# Charge and shape at a nanobody interface with a DsrE/DsrF family protein

How does a binder settle onto a surface where acidic and basic side chains lie close to nonpolar ones? Covering a nonpolar patch is usually favorable, but stripping water from a nearby charge is costly unless the binder supplies a partner for it. That is the problem posed by this target, an intracellular sulfur oxidation DsrE/DsrF family protein from Pseudomonadota.

Target sequence: MTQDTQRPTLKVILHAPTAEAFERARSNATNLKRAAPDADVRIVANAQAVAAALDTAPSDLDALTWVCPNTLSRIGRDNREPLEVLDGPAVIEMARMQQAGWIYIRA

Starting nanobody (VHH): QLQLVESGGGLVQPGGSLRLSCEASGFTLSDYEAYWYRQAPGKQRELVAIITSSGITYYADSVKGRFTISRDNAKNTVYLQMNSLRPEDTAIYYCVTRPAKSLGADKYWGKGTPVTVSS

Here is the predicted structure of the unmutated complex.
């Protein structure tokens, strides 16, 4: 099975735990996709970045942005479309992604 | 057993339109994110569009406003409507899927359908 030329070569988690990191993660995602057009890039927001993601003006990057459900519950806010909600706490989801070959970068 | 079959490619003049289809068999697309990738001869493969299982879309800058990804879960099919085609859109287009809630899962790739934009 020869799949290595048809699969993305990079899988990148851009982790944003703060509002400032969230803004940088959006810039980093744009730059990453320009530099590596086949990269699979996801922004993962937890802590203060969740509120920032909810409050930020909608963007094409929202489809690549995942928010921590525990943070949503703790701050008493509902998710906004089109942001995605992780199945579980951001820390375990990012750990599992790294076990599956994703590269972790704190934005 | 699990298959993605792309269709709808072909030769089209600049400014024309094509609709690519990707029919899944052996699994239910509604639980999957879907992607279109393309690769031109001698160039790096690039992401064209994403549609999440909830219907949320993302597009590469090079195709925004011209291409539309959509899904029809009743037909187990994903589409790429390509309008205002340019010679730079010439490539093999691949339908790709991954389970929606398993970001660590490998992507499953179709065989691709060629699109040529030429006068």
């Amino acid at each position: 099975m020869t799949q290595d030329t048809q699969r993305p070569t990079l899988k990148v988690i851009l982790h944003a735990p703060t509002a400032e990191a969230f803004e940088r993660a959006r810039s980093n995602a744009t730059n990453l996709k320009r530099a590596a057009p086949d990269a699979d890039v996801r922004i993962v927001a937890n802590a203060q970045a969740v509120a920032a993601a909810l409050d930020t003006a909608p963007s094409d990057l929202d489809a690549l942005t995942w928010v921590c459900p525990n943070t949503l519950s703790r701050i008493g806010r509902d998710n906004r479309e089109p942001l995605e909600v992780l199945d579980g706490p951001a820390v375990i989801e990012m750990a599992r992604m790294q076990q599956a070959g994703w590269i972790y970068i704190r934005a | 057993q699990l298959q993605l079959v792309e269709s709808g490619g072909g030769l089209v003049q600049p400014g024309g339109s094509l609709r690519l289809s990707c029919e899944a068999s052996g699994f239910t697309l509604s639980d999957y994110e879907a992607y279109w990738y393309r690769q031109a001869p001698g160039k790096q493969r690039e992401l064209v569009a994403i549609i999440t299982s909830s219907g949320i879309t993302y597009y590469a800058d090079s195709v925004k406003g011209r291409f539309t990804i959509s899904r029809d879960n009743a037909k187990n099919t994903v589409y790429l409507q390509m309008n205002s085609l340019r010679p730079e859109d010439t490539a093999i287009y691949y339908c790709v899927t991954r389970p929606a809630k398993s970001l660590g899962a490998d992507k499953y790739w179709g065989k691709g359908t060629p699109v040529t934009v030429s006068s």

All structures and binding effects here are model predictions, and experiments might show something different. Residues are numbered sequentially along each chain, without an antibody numbering scheme. Each variant is compared with the parent sequence, meaning the best design up to that point.

## The CDR loops and the target's charged surface

Q: What does G104H do in the binder's CDR3?

A: The variant ranks about the same as the parent sequence, so glycine stays. G104 only grazes target A100 and W102, whereas histidine rests against target R96 and M97, and binder Q39 gains a hydrogen bond to target Q6. These added contacts bring no clear predicted benefit.

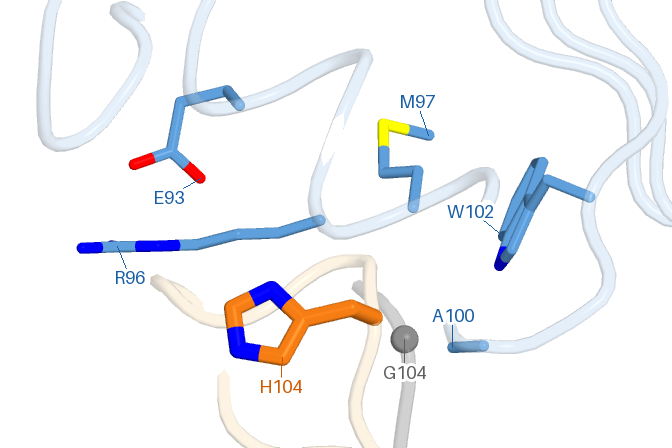
G104H, with the old residue in gray, the new side chain in orange, and target E93, R96, M97, A100 and W102 in blue. In every panel, a dashed line is a polar contact in that particular model; a bond that most other predictions lack is treated as absent in the text.

Q: How does Y58Q, in CDR2, fare?

A: It ranks worse and is set aside. The tyrosine lies against target K33, D60 and L64, but with glutamine the binder cannot be placed reliably. A flexible, polar amide may be a poor replacement for the ring's broad packing surface.

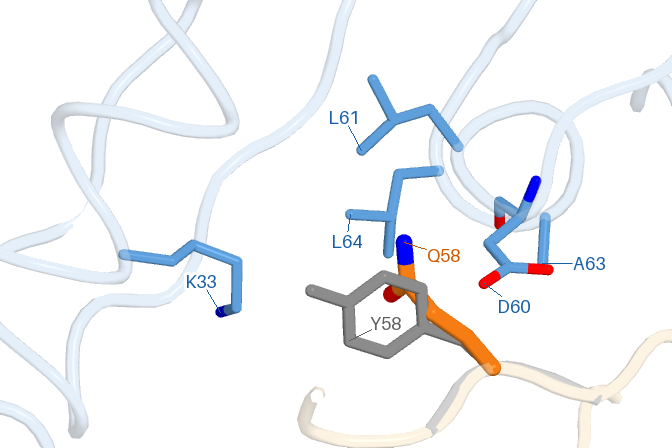
Y58Q laid onto the parent's pose, with target K33, D60, L61, A63 and L64.

Q: What follows from R98H in CDR3?

A: This substitution is predicted to diminish binding. Binder R98 forms a salt bridge with target D40, although it also sits near the like charge of target R42. The histidine variant has no dependable modelled pose. Being shorter and mostly neutral, histidine probably cannot maintain the bridge.

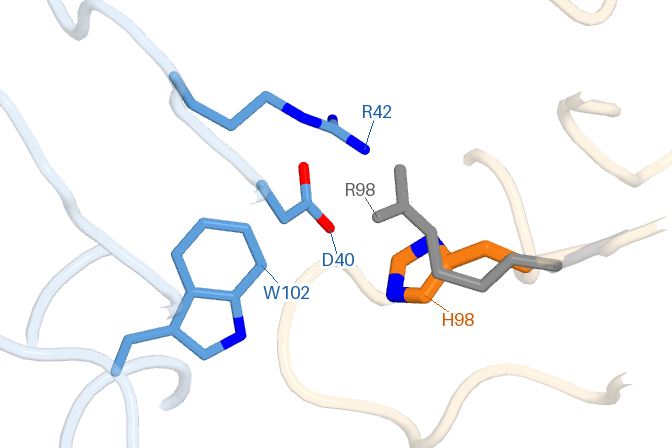
R98H beside target D40, R42 and W102.

Q: How does the design respond to E33N in CDR1?

A: The predicted effect is negative. Binder E33 makes a salt bridge with target R42, and with asparagine the arrangement of the complex becomes uncertain. The substitution removes the charge and shortens the side chain, so either change could be responsible.

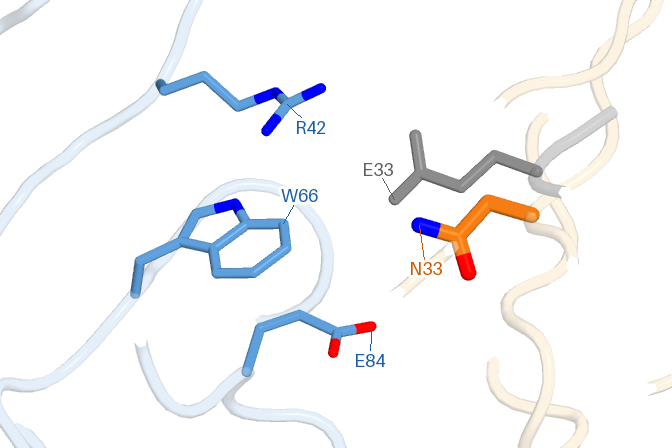
E33N with target R42, W66 and E84.

Q: Where does the CDR3 variant K101N rank?

A: It ranks worse, and lysine is retained. In the parent sequence, K101 leans on target D87 without a salt bridge. The variant yields no trustworthy pose, so it is only an inference that a long, positive side chain suits this acidic neighborhood.

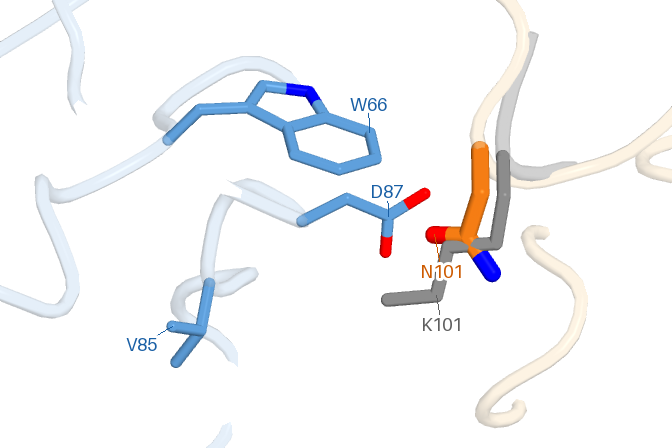
K101N laid onto the parent's pose, with target W66, V85 and D87.

Q: What happens when E33Y puts an aromatic ring in CDR1?

A: The ring is expected to reduce affinity. Tyrosine cannot reproduce the glutamate's salt bridge to target R42, and no clear binding geometry emerges. A small neutral residue and a large one have now both fallen short here, which suggests that the charge matters.

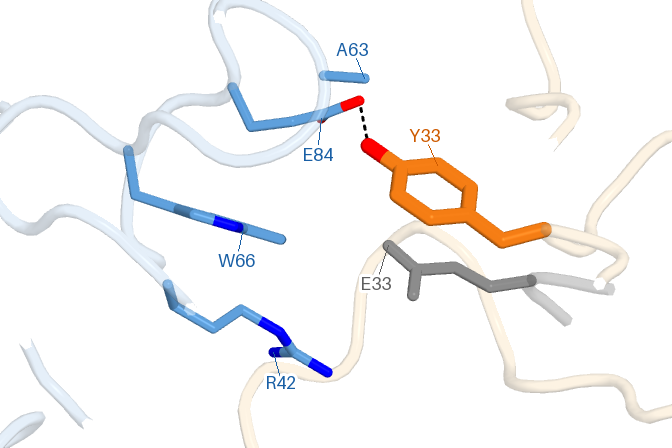
E33Y near target R42, A63, W66 and E84.

## CDR3 and the patch around target W66

Q: What is the effect of S102I in CDR3?

A: The variant ranks far better and becomes the parent sequence. Serine has no persistent contact with the target, and isoleucine only brushes target R42 and W66, but the surrounding interface shifts. Binder K101 gains a salt bridge with target E84, while binder L103 gains a backbone hydrogen bond to target R42 and packing against target V44. Hydrogen bonds are lost from binder Y35 to target R42, and from binder T52 and S54 to target E84.

Since the isoleucine itself touches so little, its benefit may be indirect. A side chain that branches at the beta carbon restricts the backbone, and could favor a loop shape that presents its neighbors well.

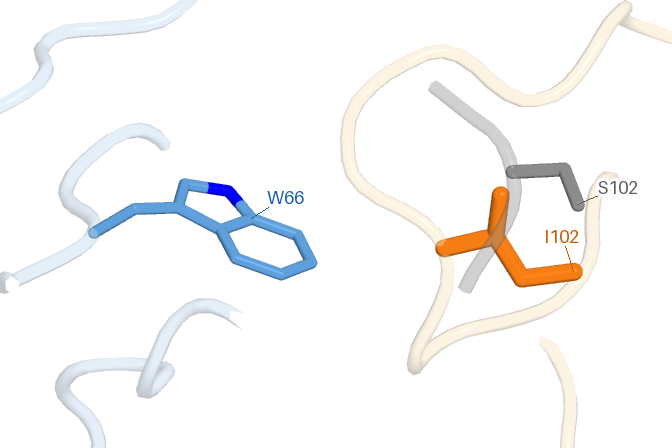
S102I next to target W66.

Q: With I102 in place, what does L103F do at the next CDR3 position?

A: Phenylalanine is predicted to diminish binding and is not kept. Like leucine, it makes the backbone hydrogen bond to target R42 and nestles among target R42, V44, W66, L86 and M97. Binder Q44 even gains a hydrogen bond to target D38. The contacts do not explain the decline, though the rigid ring may fit the space less comfortably.

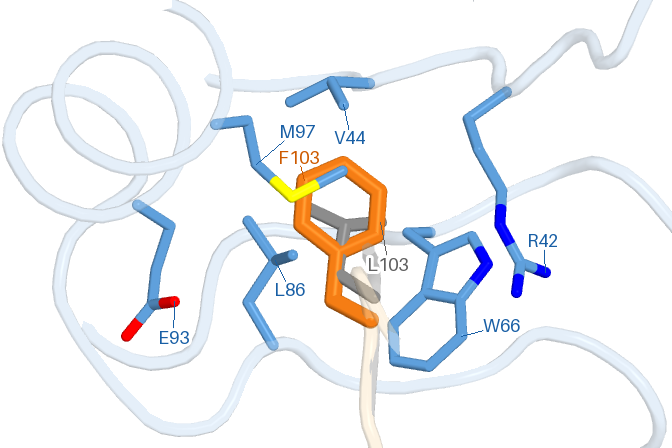
L103F among target R42, V44, W66, L86, E93 and M97.

Q: How does I102L, an exchange of isomers in CDR3, compare?

A: It ranks worse, so I102 stays. Isoleucine lightly touches target R42 and W66, while leucine retains only the glancing contact with W66. The two are alike in size and hydrophobicity, so the result fits the idea that branching close to the backbone is useful here.

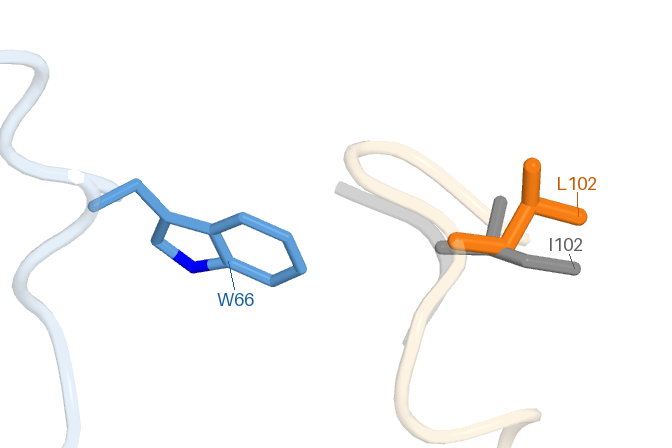
I102L alongside target W66.

Q: And the opposite exchange one residue along, L103I?

A: This one is expected to enhance affinity, and it is carried forward. Isoleucine preserves the backbone hydrogen bond to target R42 and the packing with target R42, W66, L86 and M97, while giving up target V44. No new contact accounts for the gain. Beta branching may steady the loop, or simply suit the shape of this patch.

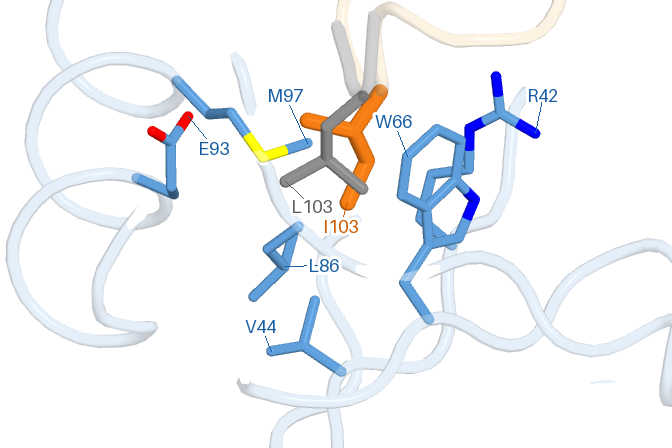
L103I with target R42, V44, W66, L86, E93 and M97.

## Side chains across the three CDRs

Q: What comes of T52S in CDR2?

A: Its predicted effect is negative, and threonine remains. In the current parent sequence, T52 sits against target A63, whereas serine makes no lasting contact. Both carry a hydroxyl, so the likely loss is threonine's methyl group, a good match for a small nonpolar neighbor.

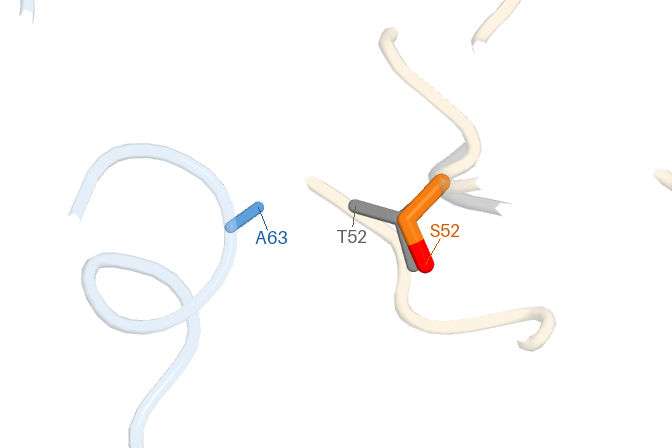
T52S beside target A63.

Q: How does Y108F, at the end of CDR3, affect the design?

A: Predicted binding is essentially unchanged, and the parent sequence keeps tyrosine. Neither ring engages the target steadily, so the hydroxyl that distinguishes them appears to have little role at the interface.

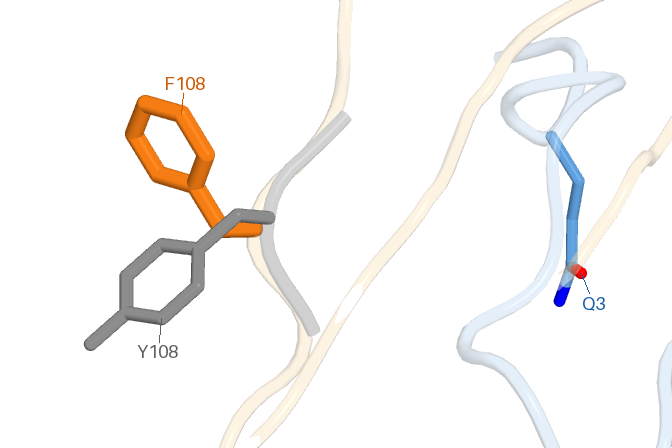
Y108F shown with target Q3.

Q: What does I103V do in CDR3?

A: The variant ranks about level with the parent sequence, which retains I103. Valine makes the same backbone hydrogen bond to target R42 and also lies against target R42, W66, L86 and M97. Elsewhere, binder Q39 gains a hydrogen bond to target Q6. Taken with leucine and phenylalanine, this suggests that a compact, beta-branched shape matters more than isoleucine's extra carbon.

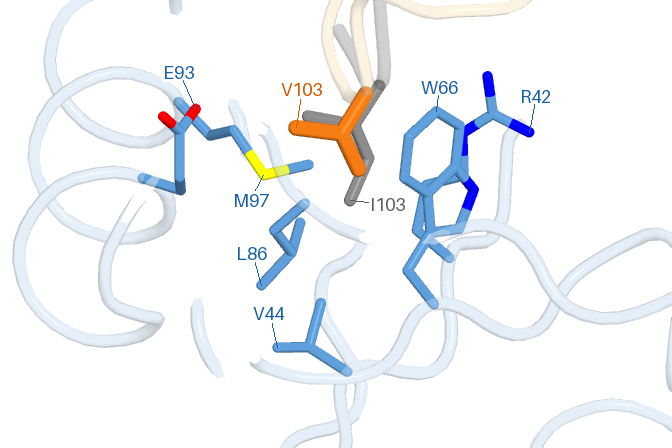
I103V among target R42, V44, W66, L86, E93 and M97.

Q: What if E33Q turns the CDR1 acid into its amide?

A: The substitution is predicted to diminish binding greatly. The parent's salt bridge to target R42 is no longer possible, and the binder's placement becomes unreliable. Glutamine has nearly the same length and shape as glutamate, making this the clearest sign that the position needs a negative charge.

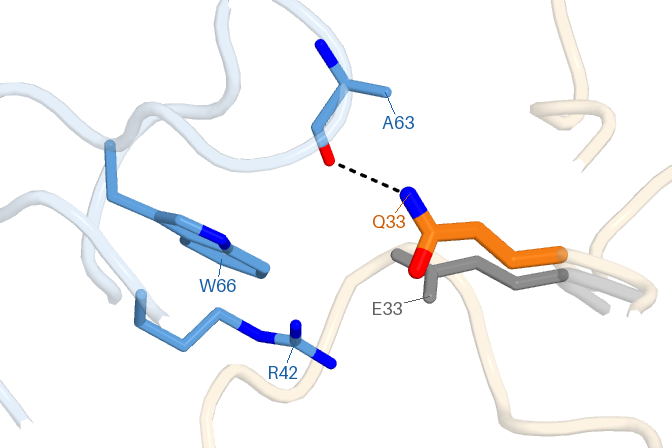
E33Q near target R42, A63 and W66.

Q: How does S54G fare in CDR2?

A: The predicted effect is neutral, and serine stays. S54 only skims target E81 and P82, and glycine has no consistent contact. The serine's hydrogen bond to target E84 has been absent since S102I, so there is probably little to lose.

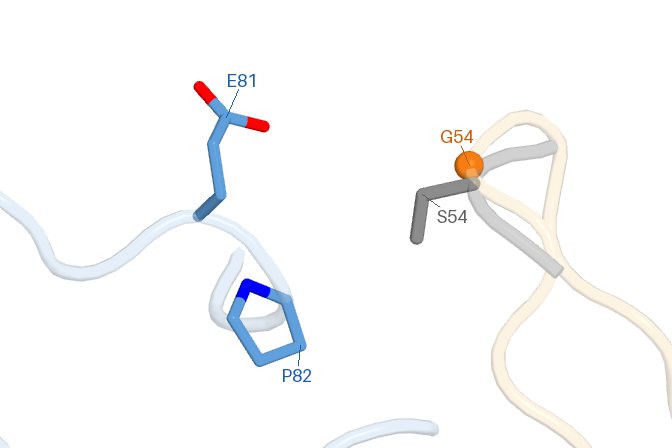
S54G with target E81 and P82.

## Binder positions facing target D60 and D40

Q: What is the outcome of Y58L in CDR2?

A: Leucine is predicted to boost binding and joins the parent sequence. Tyrosine at this stage contacts target K33 and D60. Leucine keeps both and also meets A63 and L64 on a target helix. An aliphatic side chain seems to fit these nonpolar residues better than the ring does, a reading that also agrees with the earlier decline for polar glutamine.

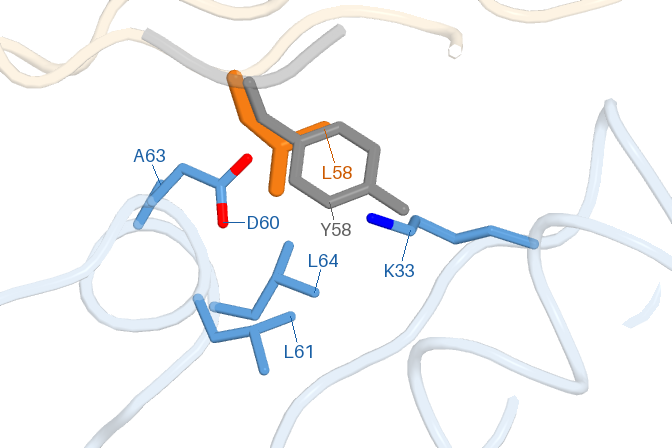
Y58L beside target K33, D60, L61, A63 and L64.

Q: Where does R98F, in CDR3, rank?

A: It ranks far worse and is dropped. Arginine still pairs with target D40, and with phenylalanine there is no convincing model of the complex. Any relief from removing a positive charge near target R42 is apparently outweighed by losing the salt bridge.

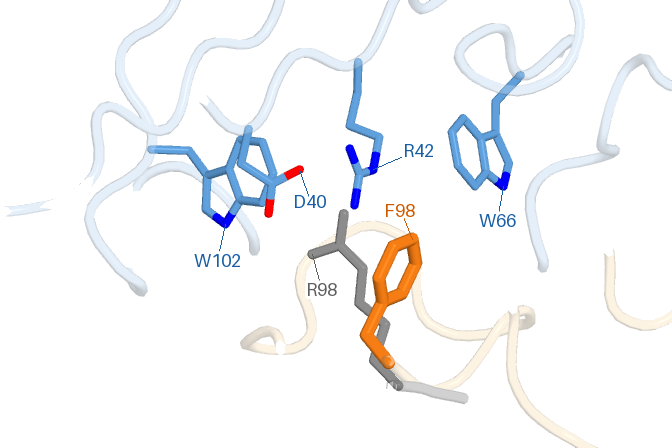
R98F with target D40, R42, W66 and W102.

Q: What does R98W do at the same position?

A: Tryptophan is expected to reduce affinity sharply, so arginine stays. The indole offers no charge to pair with target D40, and the variant's pose is unresolved. Histidine, phenylalanine and tryptophan all rank below arginine, which suggests that ring surface cannot replace its charge and flexible reach.

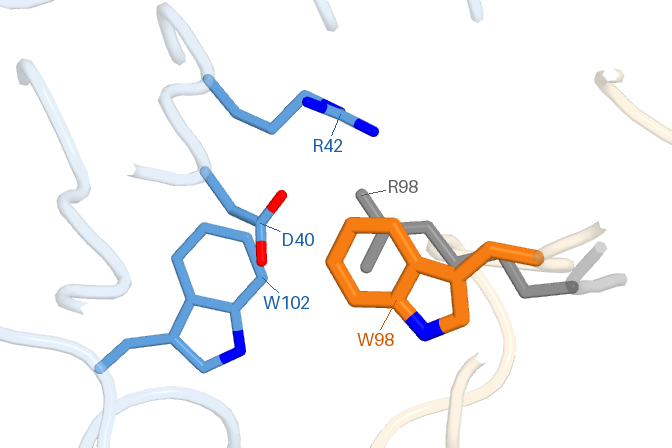
R98W near target D40, R42 and W102.

## The whole interface

The best design overall combines S102I, L103I and Y58L. It ranks far better than the starting nanobody, and its interface is predicted with confidence.

Final sequence: QLQLVESGGGLVQPGGSLRLSCEASGFTLSDYEAYWYRQAPGKQRELVAIITSSGITLYADSVKGRFTISRDNAKNTVYLQMNSLRPEDTAIYYCVTRPAKIIGADKYWGKGTPVTVSS

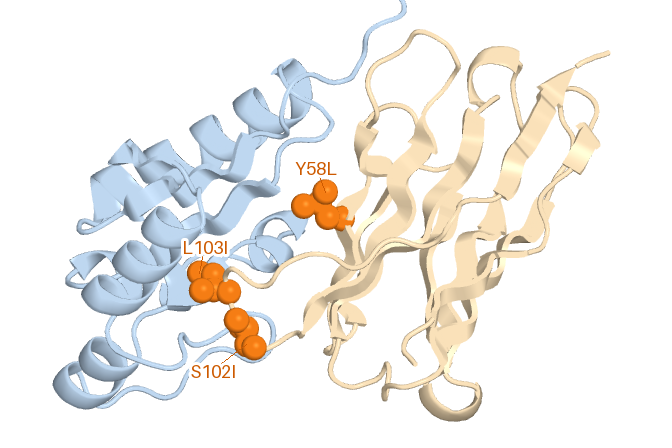
The final complex, with the target in pale blue, the binder in pale orange, and the side chains that differ from the start as orange spheres.

The predictions favor a binder that answers the target's charges with opposite ones. Binder E33 pairs with target R42 and binder R98 with target D40, and every replacement tried at either position ranks worse. Binder K101 pairs with target E84, and ranks above asparagine in the starting design. Binder K64 and K107 form salt bridges with target D60 and D40 respectively, while framework residues Y37, E46 and L47 meet the target loop at P37 and D38, though no variant tests these positions.

For packing, the predictions favor compact aliphatic side chains. Binder position 103 does best with isoleucine or valine against target W66, L86 and M97, with its backbone hydrogen bonded to target R42. Isoleucine is preferred at binder position 102, perhaps for loop shape. In CDR2, leucine at 58 suits target A63 and L64, and threonine at 52 suits target A63. Binder positions 54 and 108 tolerate the substitutions tried without gaining from them.

The binder changes to avoid, by these predictions, are neutralizing E33, putting a ring at 98 or 103, placing a polar amide at 58, and giving up the beta branch at 52, 102 or 103.